The target is a putative nucleotidyltransferase from bacteria, possibly one domain of it.

Target sequence: MLSKKLQGEIVNRIVDAIHPLKIILFGSYAYGNPAPDSDIDLVVVTETALPKRQTSVALWNLLGSIPLPKDIIVASREEFDFYSQEAGSVMRTANEKGVVIYAR

Starting nanobody, numbered sequentially along the chain: QVQLQESGGGLVQAGGSLRLSCAASGSISSIVIMGWYRQAPGKEREFVAAITSSGIILYADSVKGRFTISRDNAKNTVYLQMNSLKPEDTAVYYCAVEIRSYRSGLYWGQGTQVTVSS

All the structures and binding effects described here come from computation rather than measurement.

Let's talk about phenylalanine in place of the binder's Tyr59, together with asparagine in place of Tyr102. Tyr59, in CDR2, hydrogen-bonds through its backbone to the target's Gln54, while Tyr102, in CDR3, only brushes the target's Arg104. The pair is predicted to hurt binding, and the starting design remains the running best. The variant has no reliable docked position. Phenylalanine can make the same backbone bond, so the cost may lie in the missing hydroxyl, the lost ring at 102, or both.

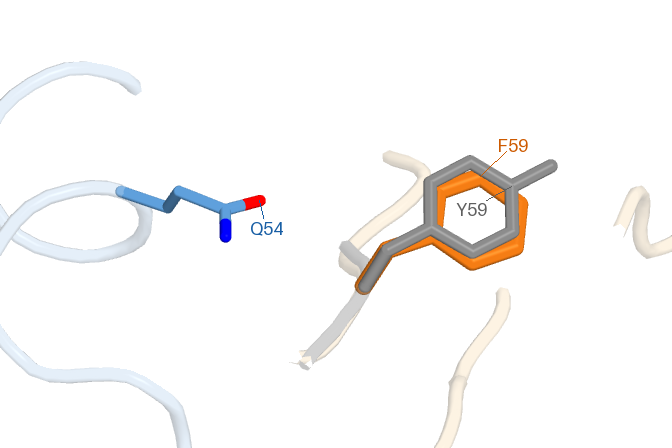
Phenylalanine in place of Tyr59 near the target's Gln54, with the old side chain in gray, the new one in orange and target residues in blue. Throughout, dashed lines are the polar contacts of just the one model drawn; some don't hold up in repeat predictions, and the text doesn't count them.

The next variant has leucine in place of the binder's Ile99, a CDR3 residue that grazes the target's His19. Its predicted affinity trails that of the running best by a wide margin, and it is dropped. No dependable pose emerges. So faint a contact does not explain the loss, though isoleucine's branching next to the backbone may help shape the loop.

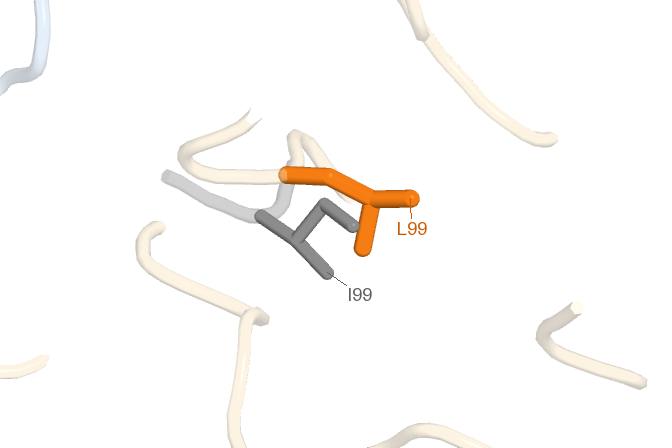
Leucine in place of Ile99, with no target residue near enough to be drawn.

Now consider proline in place of the binder's Tyr59, whose backbone bonds to the target's Gln54. When it is introduced into the running best, predicted binding is greatly weakened, so tyrosine stays. The complex cannot be modelled with confidence. Proline lacks an amide hydrogen and restricts the backbone, which probably distorts the stretch that meets Gln54.

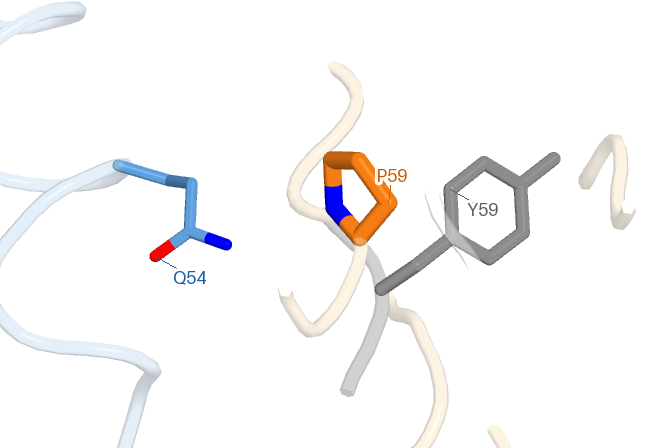
Proline in place of Tyr59, beside the target's Gln54.

Another variant carries asparagine in place of the binder's Arg100. This CDR3 arginine forms a salt bridge with the target's Asp16 and rests against His19. The substitution is classed as roughly neutral for predicted affinity and is not adopted. Asparagine keeps the His19 contact but gives up the salt bridge, which suggests that this charge pair adds little. Salt bridges near solvent often barely repay the cost of shedding water.

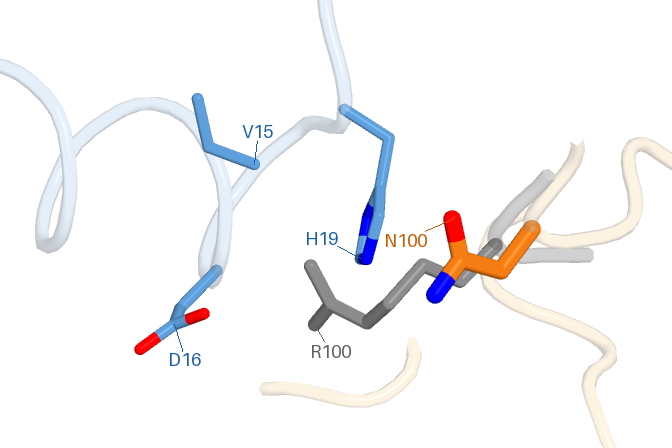
Asparagine in place of Arg100, with the target's Val15, Asp16 and His19.

Next come tyrosines in place of the binder's Leu58 and Ser104. Leu58, in CDR2, lies against the target's Leu50, Pro51 and Gln54, and Ser104, in CDR3, hydrogen-bonds to the target's Glu47. Grafting both onto the running best sharply loosens its predicted grip, and neither is kept. The variant finds no convincing pose. Either ring might crowd its site or bury a hydroxyl without a partner, but the two effects cannot be separated.

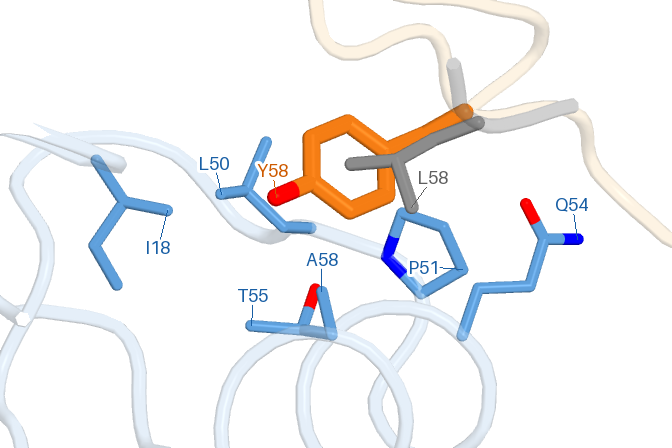
Tyrosine in place of Leu58, among the target's Ile18, Leu50, Pro51, Gln54, Thr55 and Ala58.

Let's turn to serine in place of the binder's Val32, a CDR1 residue that sits against the target's His19. It hurts predicted binding badly, so valine stays. With no trustworthy pose to inspect, we can only infer that a small polar side chain fails to replace valine's nonpolar surface, whether against the histidine ring or within the binder's own loops.

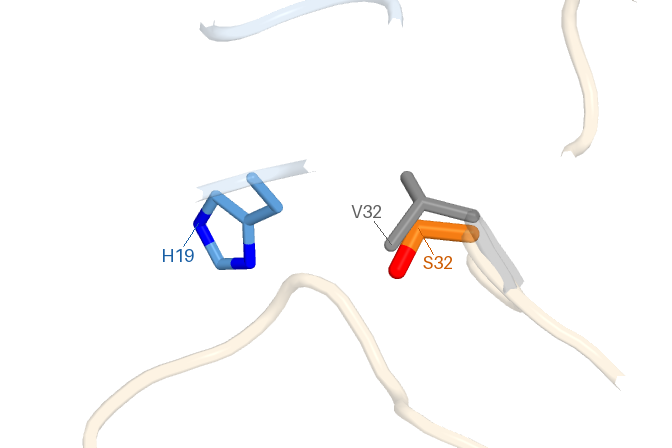
Serine in place of Val32, next to the target's His19.

The following variant puts asparagine in place of the binder's Thr52, in CDR2, which only skims the target's Ala17 and Ile18. The computed affinity falls far short of the running best's, and the variant is set aside. Its placement on the target is uncertain. Alanine and isoleucine side chains offer an amide no hydrogen-bonding partner, so asparagine is probably too polar for this spot.

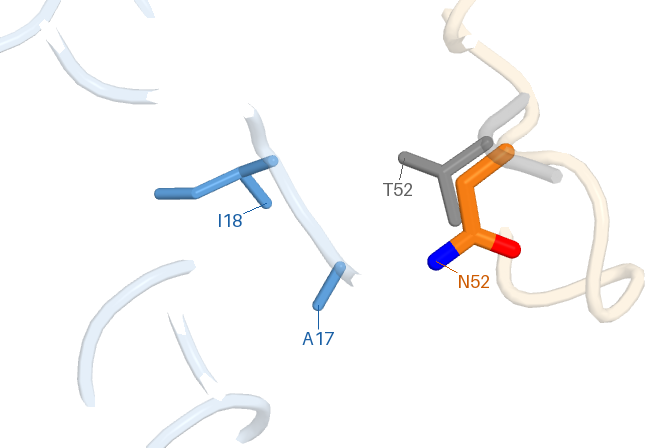
Asparagine in place of Thr52, laid onto the earlier design's pose near the target's Ala17 and Ile18.

Now take leucine in place of the binder's Ile56, with glutamate in place of Ser104. Ile56, in CDR2, contacts the target's Ala58, and Ser104 bonds to the target's Glu47. When both enter the running best, modelled binding is weakened, so the starting design stands. There is no reliable pose. Repulsion between the new glutamate and Glu47 is plausible, although the reshaped side chain at 56 could also be responsible.

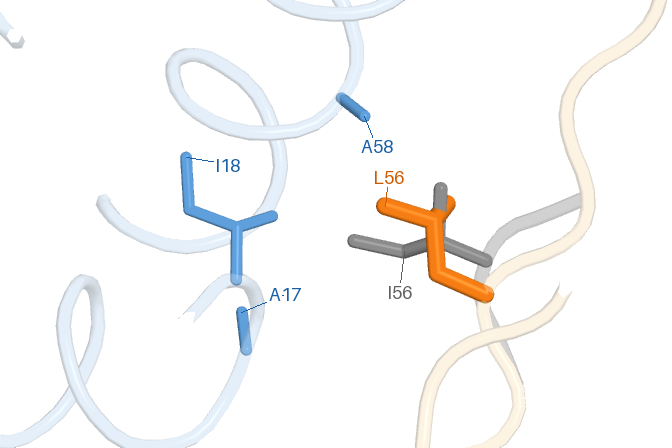
Leucine in place of Ile56, with the target's Ala17, Ile18 and Ala58.

The next substitution is glycine in place of the binder's Glu98. This CDR3 glutamate touches the target's His19 and forms a salt bridge with its Arg104, but also lies near the like-charged Glu47. The prediction classes the change as about neutral, and glutamate is retained. Glycine hardly reaches His19. Elsewhere, the binder's Val32 and Thr52 settle against the target's Asp16 and Ala17, respectively, and the binder's Leu106 gains a backbone hydrogen bond to Glu47. The binder's Ile33 leaves the target's Ile18, and Leu106 leaves the target's Thr48. Removing an attraction and a repulsion together may roughly cancel out.

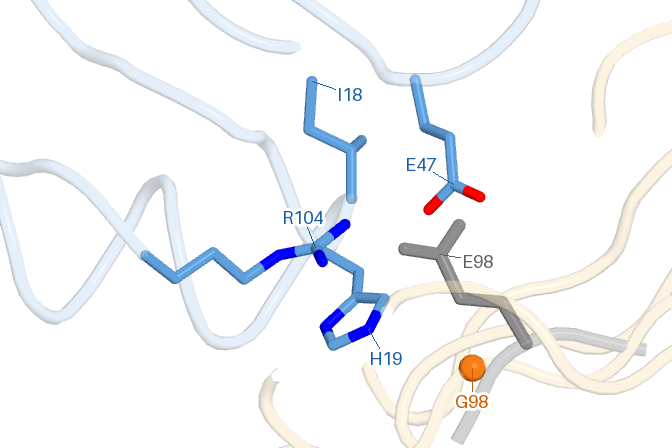
Glycine in place of Glu98, with the target's Ile18, His19, Glu47 and Arg104.

Another variant has tyrosine in place of the binder's Ile99, the residue that grazes the target's His19. Grafting it onto the running best greatly loosens the predicted grip, so isoleucine stays. Again, no dependable pose appears. Since both a close isomer and a large aromatic fare poorly, Ile99 probably has a structural role in CDR3 that its target contacts do not reveal.

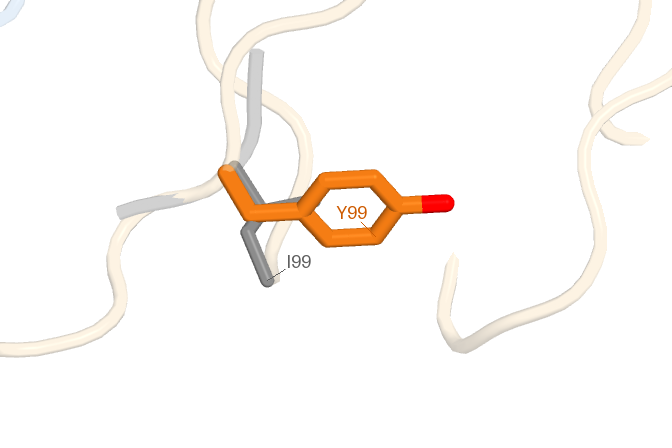
Tyrosine in place of Ile99, with no target residue close enough to appear.

Let's talk about leucine in place of the binder's Thr52, which makes only glancing contact with the target's Ala17 and Ile18. It is predicted to help binding, and this variant becomes the running best. Leu52 packs against Ile18, while the binder's Ile33 gives up its own contact with that residue. A longer, wholly nonpolar side chain probably covers this hydrophobic spot on the target helix better than threonine or asparagine can.

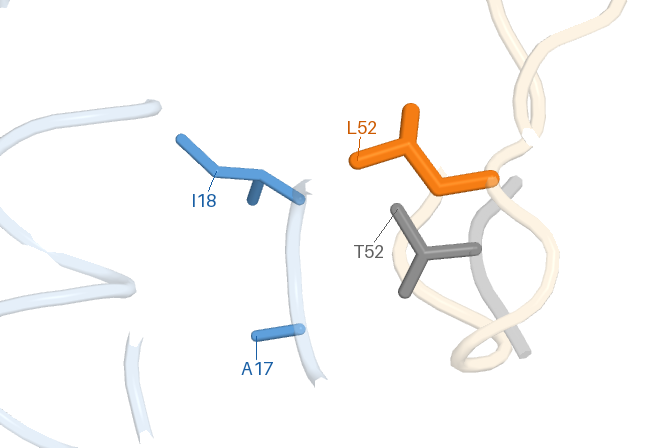
Leucine in place of Thr52, facing the target's Ala17 and Ile18.

Next is glutamine in place of the binder's Leu106, a CDR3 residue lying against the target's Glu47 and Thr48. The predicted affinity trails far behind that of the running best, and leucine is kept. The variant cannot be placed with confidence. Polar residues also have nonpolar carbons, and leucine may fit against those of this target loop better than a flexible amide does.

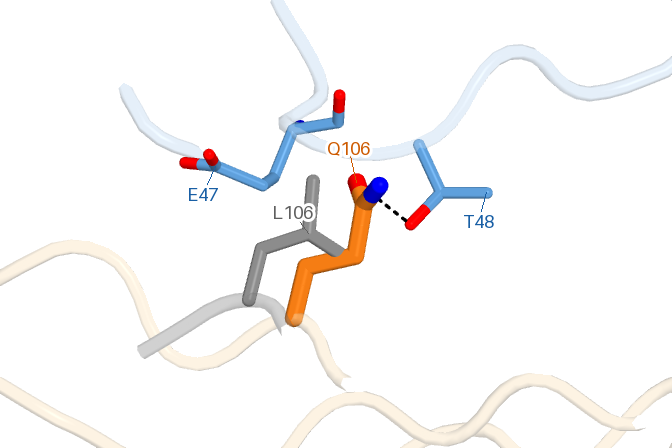
Glutamine in place of Leu106, beside the target's Glu47 and Thr48.

Now consider phenylalanine in place of the binder's Leu58, with leucine in place of Arg100. Leu58 contacts the target's Leu50, Pro51 and Gln54, and in the running best Arg100 both touches and hydrogen-bonds to the target's His19. When the two are introduced, predicted binding is improved, and both are carried forward. Phe58 keeps leucine's contacts and extends to the target's Thr55 and Ala58, while Leu100 rests against the target's His19 and Arg104. The binder's Ile56 now meets the target's Ala17, and the binder's Ser104 loses its bond to Glu47. The ring may cover more of the helix, and leucine removes a positive charge near the target's Arg104, but neither can be credited alone. The earlier tyrosine at 58 differs by a hydroxyl and came with a different partner, so it is not a clean comparison.

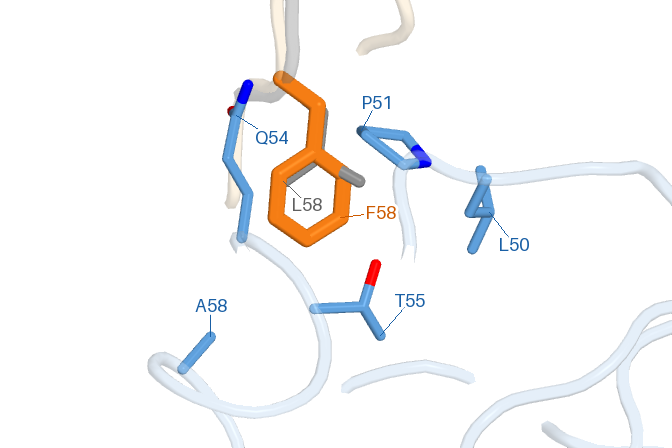
Phenylalanine in place of Leu58, with the target's Leu50, Pro51, Gln54, Thr55 and Ala58.

The next variant has glycine in place of the binder's Leu52, which packs against the target's Ile18. It is classed as strongly reducing predicted affinity and is discarded. Gly52 makes no lasting contact with the target, and its neighbors suffer too: the binder's Ser53 loses a hydrogen bond to the target's His19, and its Ser54 and Ile56 come away from the target's Ala17. Leucine therefore seems both to fill space and to hold CDR2 in position.

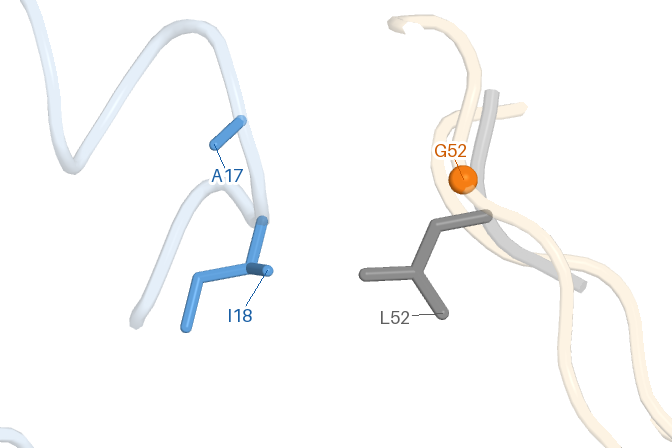
Gycine in place of Leu52, near the target's Ala17 and Ile18.

Now take tryptophan in place of the binder's Ile56, which in the running best contacts the target's Ala17. Grafting it on improves the predicted grip, making this the new running best. Trp56 spans the target's Ala17 and Ile18 on one helix and its Ala58, Leu59 and Leu62 on another. The binder's Ile33 now touches the target's Thr48, and its Glu98 hydrogen-bonds to Thr48 and no longer sits so near the charge of Glu47. The binder's Phe58 loses contact with the target's Leu50. The broad indole ring probably buries a hydrophobic patch that isoleucine is too small to cover.

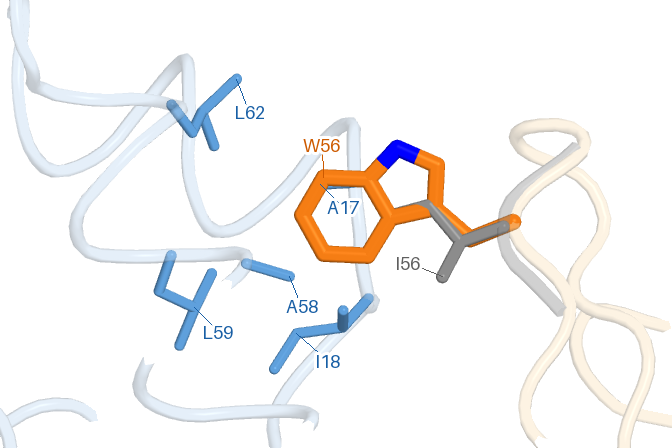
Tryptophan in place of Ile56, among the target's Ala17, Ile18, Ala58, Leu59 and Leu62.

Let's look at methionine in place of the binder's Phe58, which now lies against the target's Pro51, Gln54, Thr55 and Ala58. It is predicted to hurt binding, so phenylalanine stays. Met58 keeps the other contacts but does not reach Ala58. The binder's Tyr37 gains a hydrogen bond to the target's Thr48, while its Glu98 loses that partner and returns toward the negative charge of Glu47. A flat, rigid ring probably fits this surface better than a narrow, flexible chain.

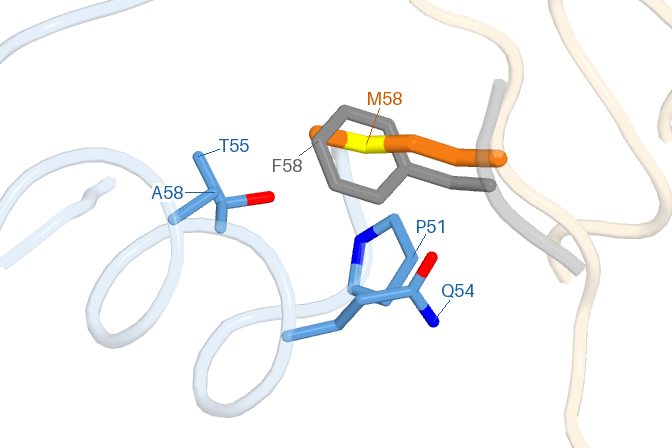
Methionine in place of Phe58, with the target's Pro51, Gln54, Thr55 and Ala58.

Another variant restores threonine in place of the binder's Leu52, the residue packed against the target's Ile18. Its computed affinity trails that of the running best, and leucine is retained. Thr52 only skims the target's Ala17, and the binder's Phe58 trades the target's Ala58 for Leu50. Leucine's reach to Ile18 appears to matter even with Trp56 touching the same residue.

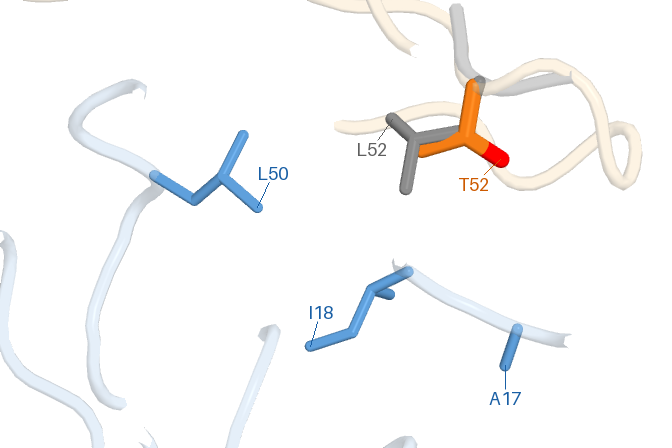
Threonine in place of Leu52, with the target's Ala17, Ile18 and Leu50.

The best design overall carries Leu52, Trp56, Phe58 and Leu100. It is predicted to bind far better than the starting nanobody, and its interface is modelled with confidence.

Final sequence: QVQLQESGGGLVQAGGSLRLSCAASGSISSIVIMGWYRQAPGKEREFVAAILSSGWIFYADSVKGRFTISRDNAKNTVYLQMNSLKPEDTAVYYCAVEILSYRSGLYWGQGTQVTVSS

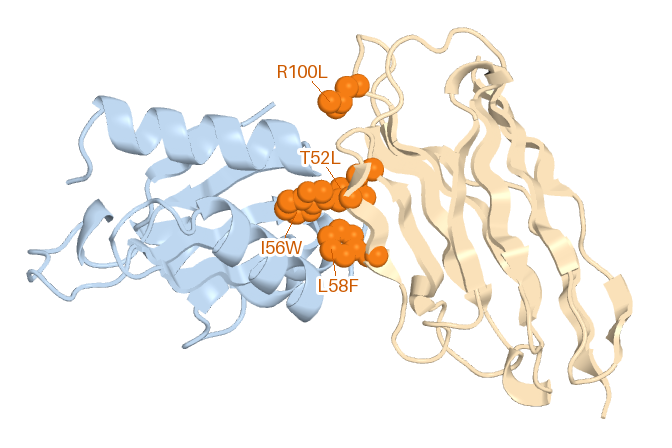
The final complex, with the target in pale blue, the binder in pale orange and the side chains that differ from the start as orange spheres.

For this target, the predictions favor large nonpolar side chains in CDR2: leucine at 52 against the target's Ile18, tryptophan at 56 bridging the helices from Ala17 and Ile18 to Ala58, Leu59 and Leu62, and phenylalanine at 58 over Pro51 and the adjoining helix. They also favor keeping the binder's Val32 against the target's His19, its Leu106 against Glu47 and Thr48, and its Ile99 as a likely loop support. The binder's Leu100 sits comfortably by the target's His19 and Arg104, though its own contribution is not isolated.

Around this core, the binder's Tyr37, Ser53, Ser54 and Tyr59 hydrogen-bond to the target's Ala49, His19, Ala17 and Gln54, respectively. Salt bridges seem less important, since those from binder positions 98 and 100 can each be removed with little predicted effect. The predictions argue against glycine or polar residues at 52, serine at 32, glutamine at 106, methionine at 58, proline at 59, and leucine or tyrosine at 99. Glutamate or tyrosine at binder position 104 also deserves caution, though each is tested only alongside another substitution.